# A nanobody against SecB

The target is the preprotein translocase subunit SecB from Pseudobutyrivibrio.

Target sequence: MNLNEITAGIELLGNNINKLVIKNSLVNFADAKEKRIDFCINKPRFEKDEDGLMGQIEIEFKIDLINSEEQKCHMEIALEGAFVPSGDIDEEQFEQLVMVNGAAALVSIARGKIEAISGNVLNSGKIVIPFINVLEYYKEASMK

Starting nanobody: EVQLVESGGGLVQAGGSLRLSCVASGINSGLLLYAWYRQPPGNERDWVATIIFGSTDYADSVKGRFTVSRDNAKNTLYLQMNSLEPEDTATYYCWDPLNDIWGQGTLVTVSS

A model of the two together, with the target as the first chain:
Amino acid sequence: MNLNEITAGIELLGNNINKLVIKNSLVNFADAKEKRIDFCINKPRFEKDEDGLMGQIEIEFKIDLINSEEQKCHMEIALEGAFVPSGDIDEEQFEQLVMVNGAAALVSIARGKIEAISGNVLNSGKIVIPFINVLEYYKEASMK
Amino acid sequence: EVQLVESGGGLVQAGGSLRLSCVASGINSGLLLYAWYRQPPGNERDWVATIIFGSTDYADSVKGRFTVSRDNAKNTLYLQMNSLEPEDTATYYCWDPLNDIWGQGTLVTVSS
């Protein structure tokens, strides 16, 4: 199948870590008795001008691993991506793709970064972010 | 800056119908993600319905009776309420979760 026939209609121009905070006194991942992972998608920004459409979206993870008061790990990471259309799509389709497909792509990128960073912070083990249903995230956010 | 203005509330007999409107101004995107809430007298706000990317979802208590729709040309969301019951009496709000902006609300009173 020709790849040009199955592209998603948006292109990721780049991504940037806007925030990274690590405070660690936990030795091994396996020692953690409690694991909490908080996730959010910060307000998307969309622009339209003579040069075209652009969308920016930032996701954030806050992670806590706790064995005891004296043995715990806290990590925060914020990752932002910028997107443009890569095909013939209207403004609403572009915005939806950025909010859903774009956010999911950033989650996948963040998962790799978090695994790598946490693997270097802990003596053994690493933090693995589960797959996230982005549509369900937005639905749950609207019900609060 | 985004503003939401609800209208269409009023007094109606049980079994009747009303259509509420929510006009959004100052938005830089389509009507992608919005919710309707209601606050019965003396109670907390309850979720009623969500419209997300053209799809709709409803609280069990209103499913089959209420319908959300949108008119992107007018930047307006609608809540069509049918088969109204006295328990539907509340102030109805629209909410933009992405901007955390609420409208001022419109009062619906359903008499028995």
């Amino acid at each position: 199948m020709n790849l040009n026939e199955i592209t998603a209609g948006i292109e990721l121009l780049g991504n940037n870590i806007n925030k990274l905070v690590i405070k660690n006194s936990l030795v091994n991942f396996a020692d953690a008795k409690e694991k909490r992972i908080d996730f959010c998608i910060n307000k998307p920004r969309f622009e339209k001008d003579e040069d075209g459409l652009m969308g920016q979206i930032e996701i954030e993870f806050k992670i806590d691993l706790i064995n005891s008061e004296e043995q715990k790990c806290h990590m925060e990471i914020a990752l932002e991506g910028a997107f443009v259309p890569s095909g013939d799509i209207d403004e609403e389709q572009f915005e939806q793709l950025v909010m859903v497909n774009g956010a999911a792509a950033l989650v996948s990128i963040a998962r790799g970064k978090i695994e790598a960073i946490s693997g270097n912070v802990l003596n053994s083990g690493k933090i693995v972010i589960p797959f996230i249903n982005v549509l369900e995230y937005y639905k749950e956010a609207s019900m609060k | 800056e985004v503003q939401l203005v609800e209208s269409g509330g009023g007094l109606v007999q049980a079994g009747g119908s009303l259509r509420l409107s929510c006009v959004a101004s100052g938005i830089n995107s389509g009507l992608l993600l919005y919710a309707w809430y209601r606050q019965p007298p003396g109670n907390e706000r309850d979720w009623v319905a969500t419209i997300i990317f053209g799809s709709t979802d409803y609280a069990d208590s209103v499913k089959g009776r209420f319908t959300v729709s949108r008119d992107n040309a007018k930047n307006t969301l609608y809540l069509q309420m049918n088969s109204l019951e006295p328990e539907d009496t509340a102030t109805y709000y629209c909410w933009d979760p992405l901007n955390d902006i609420w409208g001022q609300g419109t009062l619906v009173t359903v008499s028995s």

Numbering is sequential along each chain, not by an antibody scheme. All structures and outcomes here come from computation, with none measured experimentally.

The binder's CDR1 lies near target Phe46 and Glu95, while its CDR2 lays Phe53 across two target helices. CDR3 reaches target Lys43 and Tyr138, and the framework helps hold target Ser142. Each variant is built on, and compared with, the best design so far, called the template.

## The CDR1 and CDR2 contacts

Suppose CDR1 receives Asn28 to Thr and Ser29 to Gly. Is that an upgrade?

Result: Yes, a predicted upgrade, and this becomes the template. Asn28 only grazes target Glu95, whereas Thr28 hydrogen-bonds to it. Position 29 gives up packing on target Phe46 and takes over binder Gly30's backbone bond to Glu95. Glycine's flexibility may help, though neither edit is tested alone.

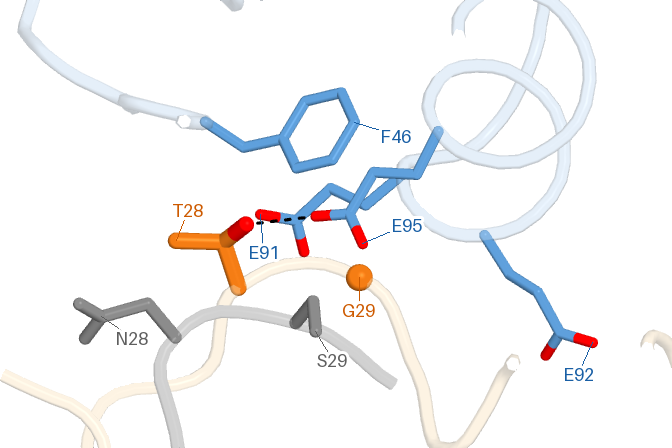
Asn28 to Thr and Ser29 to Gly near target Phe46 and Glu95, with old side chains gray, new ones orange and target residues blue. The close-ups each come from a single predicted structure, whose polar contacts are dashed; the text counts only contacts that most of the models share.

Do Ile52 to Trp and Phe53 to Thr cost any binding?

Result: Yes, much predicted binding is lost, and no reliable pose emerges. In the template, Ile52 rests on target Tyr138 and Lys139, and Phe53 covers target Gln96, Met99, Val100, Leu135 and Tyr138. Threonine may be too small for that largely nonpolar patch, or tryptophan too bulky next door.

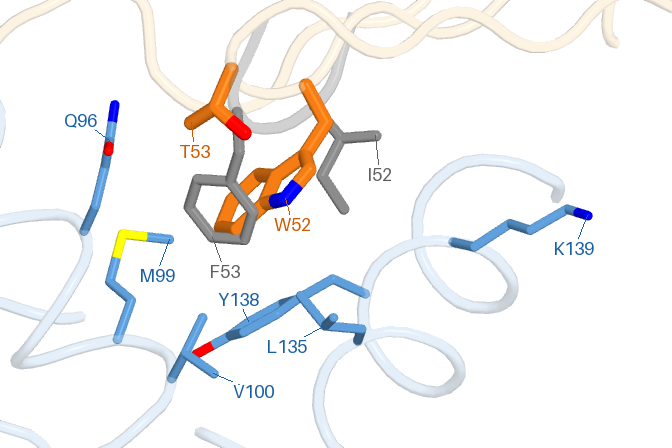
Ile52 to Trp and Phe53 to Thr beside target Met99, Val100, Leu135 and Tyr138.

What happens with Gly29 to Lys and Leu32 to Ser?

Result: Predicted binding decreases. Lys29 loses the backbone bond to target Glu95, hardly meeting it despite their opposite charges. Position 32 trades target Glu92 and Glu95 for Met99. Binder Thr28's hydrogen bond and binder Asp57's salt bridge to target Lys139 also disappear.

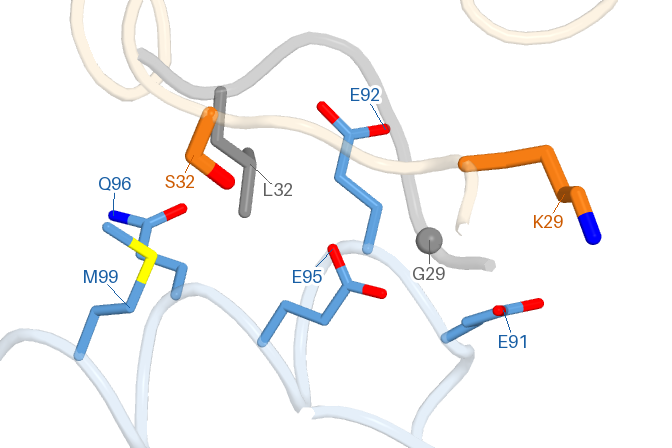
Gly29 to Lys and Leu32 to Ser near target Glu92, Glu95 and Met99.

## Across the three loops

Phe53 to Tyr with CDR3's Asn99 to Leu: good idea or bad?

Result: Bad idea; predicted binding drops sharply, leaving the pose uncertain. Tyrosine adds a hydroxyl to the ring between the helices, and leucine puts a nonpolar group where Asn99 brushes target Lys43. This pair cannot separate their effects.

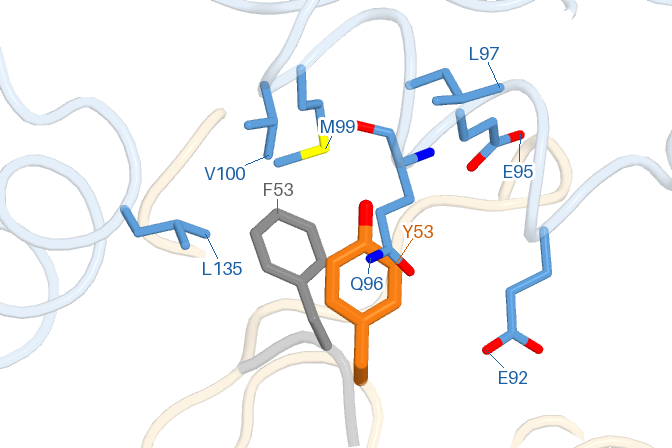
Phe53 to Tyr near target Gln96, Met99 and Val100, with the variant laid onto the earlier design's pose.

Would Thr28 to Tyr plus Leu33 to Gly be an upgrade?

Result: No, a large predicted downgrade, with no dependable pose. The edits remove both the threonine that bonds to target Glu95 and the leucine that leans on target Tyr138, plausibly loosening CDR1.

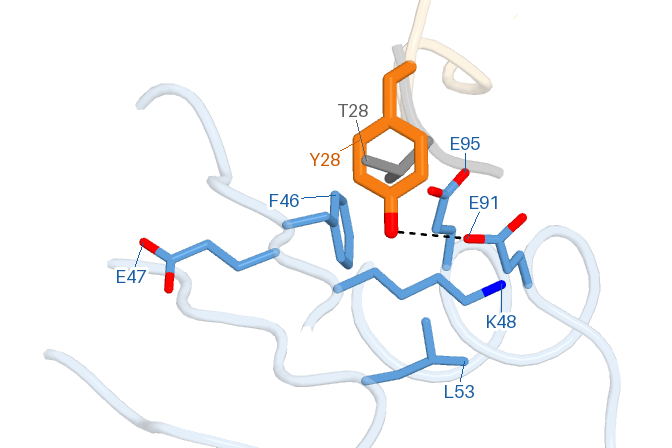
Thr28 to Tyr near target Phe46, Lys48 and Glu95.

Do Ile52 to Gln and Asn99 to Gln cost anything?

Result: Yes, some predicted binding is lost. Gln52 bonds to the backbone of target Lys139 but leaves target Tyr138, while Gln99's backbone bonds to target Lys43. The new bonds may not repay the lost nonpolar packing.

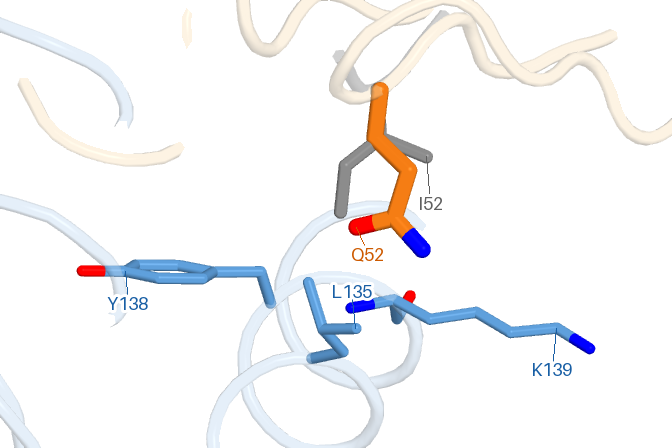
Ile52 to Gln beside target Leu135, Tyr138 and Lys139.

What happens with Thr28 to Tyr alone?

Result: Predicted binding decreases. The ring settles against target Phe46 and Lys48, abandoning the hydrogen bond to target Glu95. A small polar side chain seems to suit this spot better.

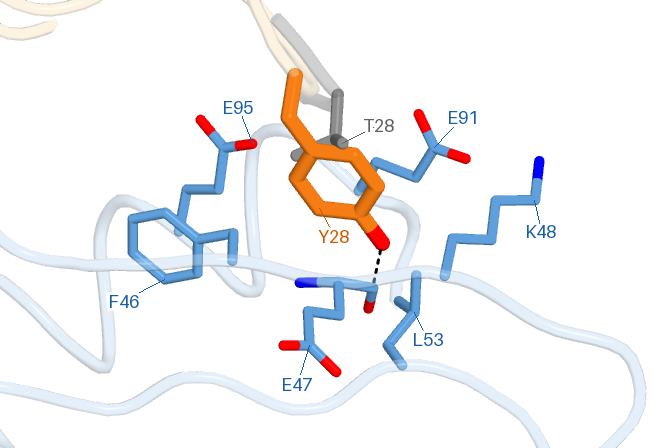
Thr28 to Tyr beside target Phe46, Lys48 and Glu95.

Leu33 to Ile with Leu98 to Gln: good idea or bad?

Result: Bad idea; modelled affinity drops. Ile33 keeps target Tyr138 and adds Met99, but position 98 loses target Pro44 and Tyr138, keeping only Met99. A polar amide probably fits these nonpolar neighbors poorly, though the edits are not separated.

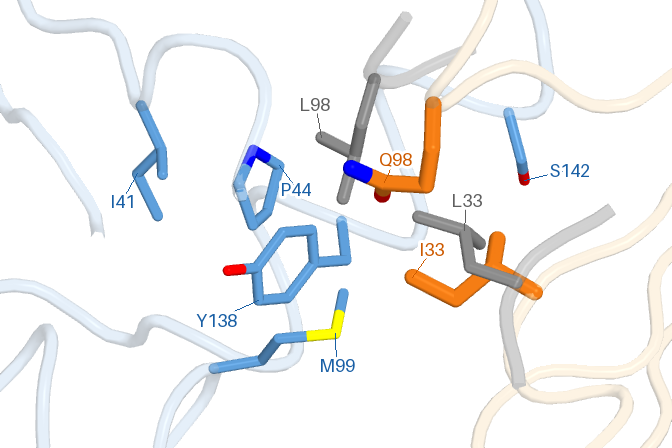
Leu33 to Ile and Leu98 to Gln among target Pro44, Met99 and Tyr138.

Suppose CDR2 receives Thr50 to Ile and Phe53 to Trp. Is that an upgrade?

Result: No, a steep predicted downgrade, without a trustworthy pose. Isoleucine cannot make Thr50's hydrogen bond to target Ser142, and tryptophan may overfill Phe53's site. Either could be responsible.

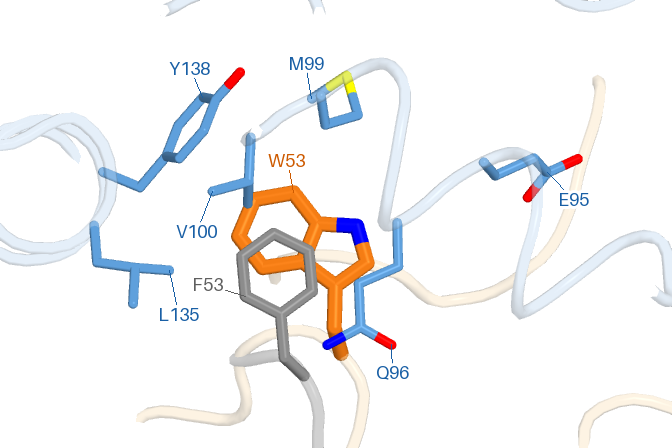
Phe53 to Trp among target Gln96, Met99, Val100 and Leu135.

## Around target Tyr138 and Ser142

Do Ile52 to Leu and Pro97 to Val cost any binding?

Result: No, predicted binding gains, making this the template. Leu52 keeps target Tyr138 and Lys139, while Val97 adds target Ala141 to proline's contact with Ser142. Binder Leu32 also reaches target Met99. Better nonpolar fit may outweigh the losses, which include binder Gly29's bond to target Glu95 and Phe53's contact with Tyr138.

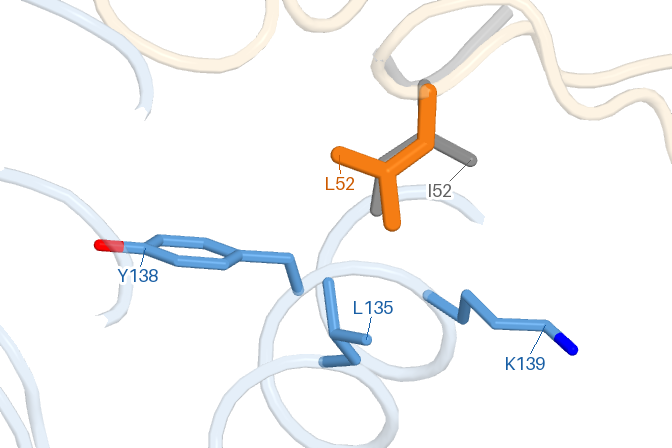
Ile52 to Leu beside target Leu135, Tyr138 and Lys139.

What happens with Leu33 to Tyr and Leu98 to Phe?

Result: Predicted binding stays put, as does the template. Tyr33 keeps target Tyr138, bonds to its backbone and adds target Met99 and Ser142. Phe98 retains leucine's partners. Losses elsewhere, including binder Val97's contact with target Ala141, may cancel the gains.

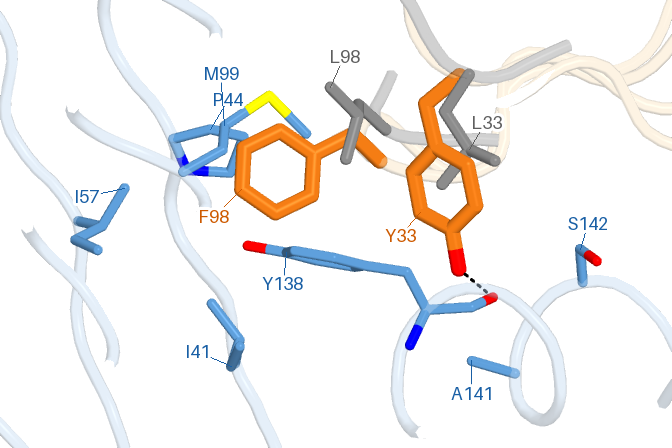
Leu33 to Tyr and Leu98 to Phe among target Pro44, Met99, Tyr138 and Ser142.

## Between the target helices

Phe53 to His with Asp100 to Gln: good idea or bad?

Result: Bad idea; predicted affinity plunges. His53 hydrogen-bonds to target Gln96 but lets go of Met99, Val100 and Leu135. Binder position 100 makes no lasting contact before or after, so lost packing is the likelier cause.

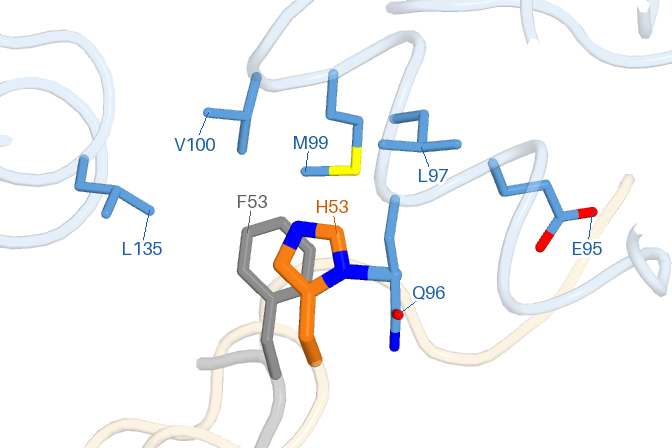
Phe53 to His near target Gln96, Met99, Val100 and Leu135.

Would Phe53 to Tyr plus Asp57 to Asn be an upgrade?

Result: No, a large predicted downgrade. Tyr53 bonds to the backbone of target Glu95 but loses target Val100 and Leu135. Uncharged Asn57 still touches target Lys139, without the salt bridge. Either loss, or their combination, could matter.

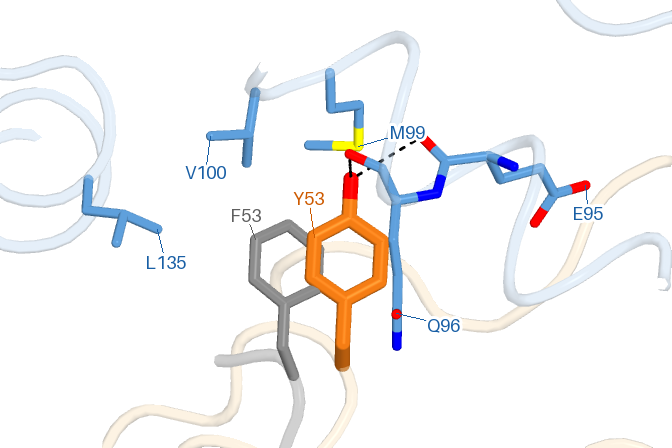
Phe53 to Tyr near target Glu95, Val100 and Leu135.

## Target Lys43 and the wider interface

Does Leu98 to Phe alone cost anything?

Result: Yes, predicted binding is lost. The ring keeps target Pro44, Met99 and Tyr138 and adds Asn42 and Lys43, yet binder Leu32 leaves target Glu95 and binder Phe53 leaves target Leu135. The bulk may shift the nanobody, an effect Tyr33 perhaps offsets in the earlier pair.

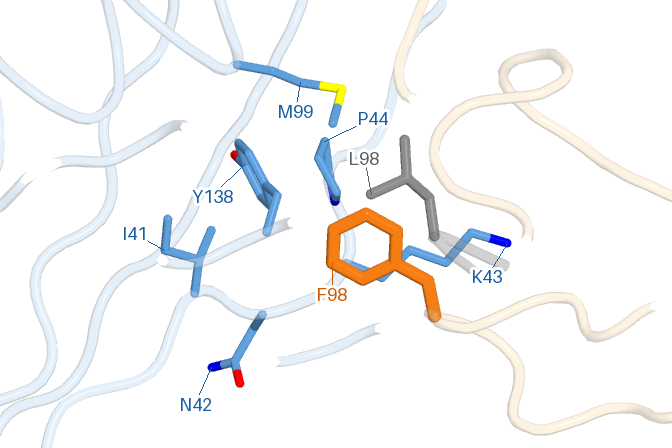
Leu98 to Phe among target Lys43, Pro44, Met99 and Tyr138.

What happens with Asn99 to Ser?

Result: Predicted binding increases, and this becomes the template. Both side chains touch target Lys43, but now binder Asp96 forms a salt bridge with it. Binder Leu98 also reaches that lysine, leaving target Met99. The smaller serine may let CDR3 settle closer.

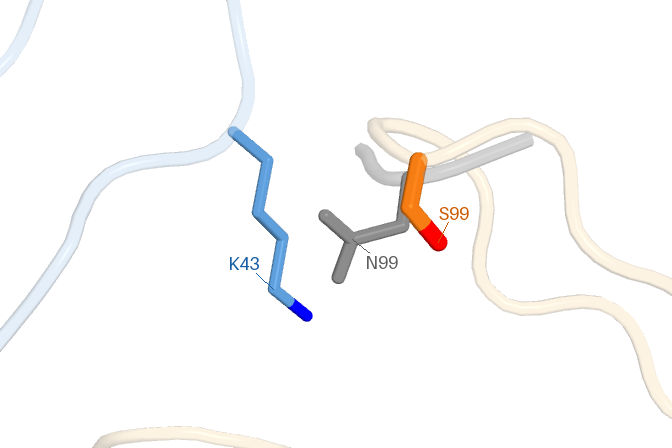
Asn99 to Ser beside target Lys43, with the unedited binder laid onto the variant's pose.

Phe53 to Tyr alone: good idea or bad?

Result: Neither; predicted binding holds steady and the template stays. A bond to the backbone of target Gln96 perhaps compensates for losing target Val100 and Leu135. The earlier Tyr53 losses may therefore reflect the partner edits or the different templates.

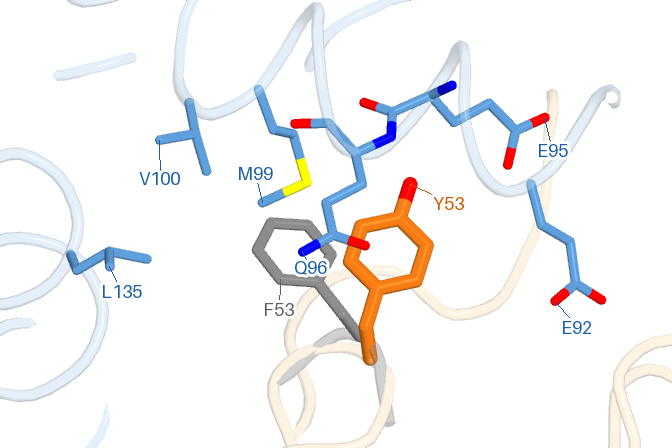
Phe53 to Tyr among target Gln96, Met99, Val100 and Leu135.

Suppose CDR1 receives Thr28 to Val and Ala35 to Leu. Is that an upgrade?

Result: No, a severe predicted downgrade, with no convincing pose. Valine lacks the hydroxyl of Thr28, which in this template bonds to the backbone of target Phe46. Leucine may also crowd the spot where Ala35 skims target Ser142.

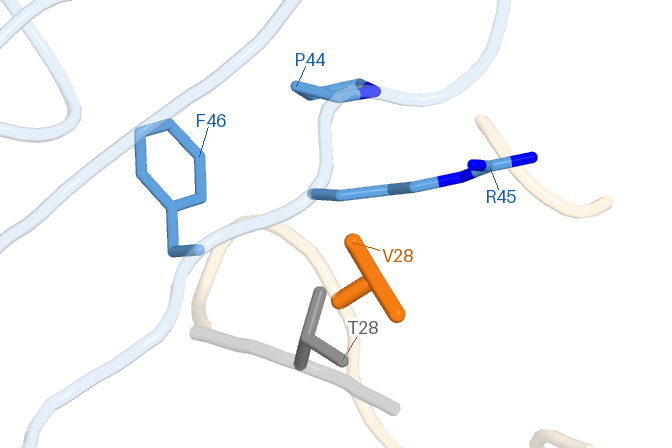
Thr28 to Val near target Pro44, Arg45 and Phe46.

## What the target wants

The best design carries Asn28 to Thr, Ser29 to Gly, Ile52 to Leu, Pro97 to Val and Asn99 to Ser. Its modelled interface is confident and its predicted binding far better than the start's.

Final nanobody: EVQLVESGGGLVQAGGSLRLSCVASGITGGLLLYAWYRQPPGNERDWVATILFGSTDYADSVKGRFTVSRDNAKNTLYLQMNSLEPEDTATYYCWDVLSDIWGQGTLVTVSS

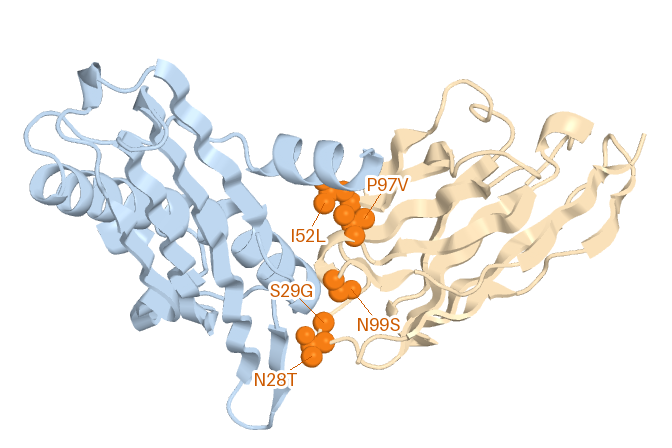
The final complex, with the target pale blue, the binder pale orange and side chains that differ from the start as orange spheres.

The predictions favor a nonpolar center: binder Phe53 on target Met99, Val100 and Leu135, with tyrosine tolerated in the final template, and binder leucines 33, 52 and 98 around target Tyr138. Binder Leu32 and Val97 extend that packing to target Phe46 and Ala141.

Around this center they favor small residues: binder Thr28 bonding to target Phe46, Gly29 beside it, Thr50 bonding to target Ser142, and Ser99 by target Lys43. Salt bridges join binder Asp96 to that lysine and binder Arg70 to target Glu92.

They disfavor tyrosine at binder position 28 and phenylalanine alone at 98. On the weaker evidence of paired edits, they also disfavor glutamine at 52 or 98, smaller polar residues at 53, and removing Asp57's charge. Extra hydrogen bonds or contacts do not by themselves improve predicted binding.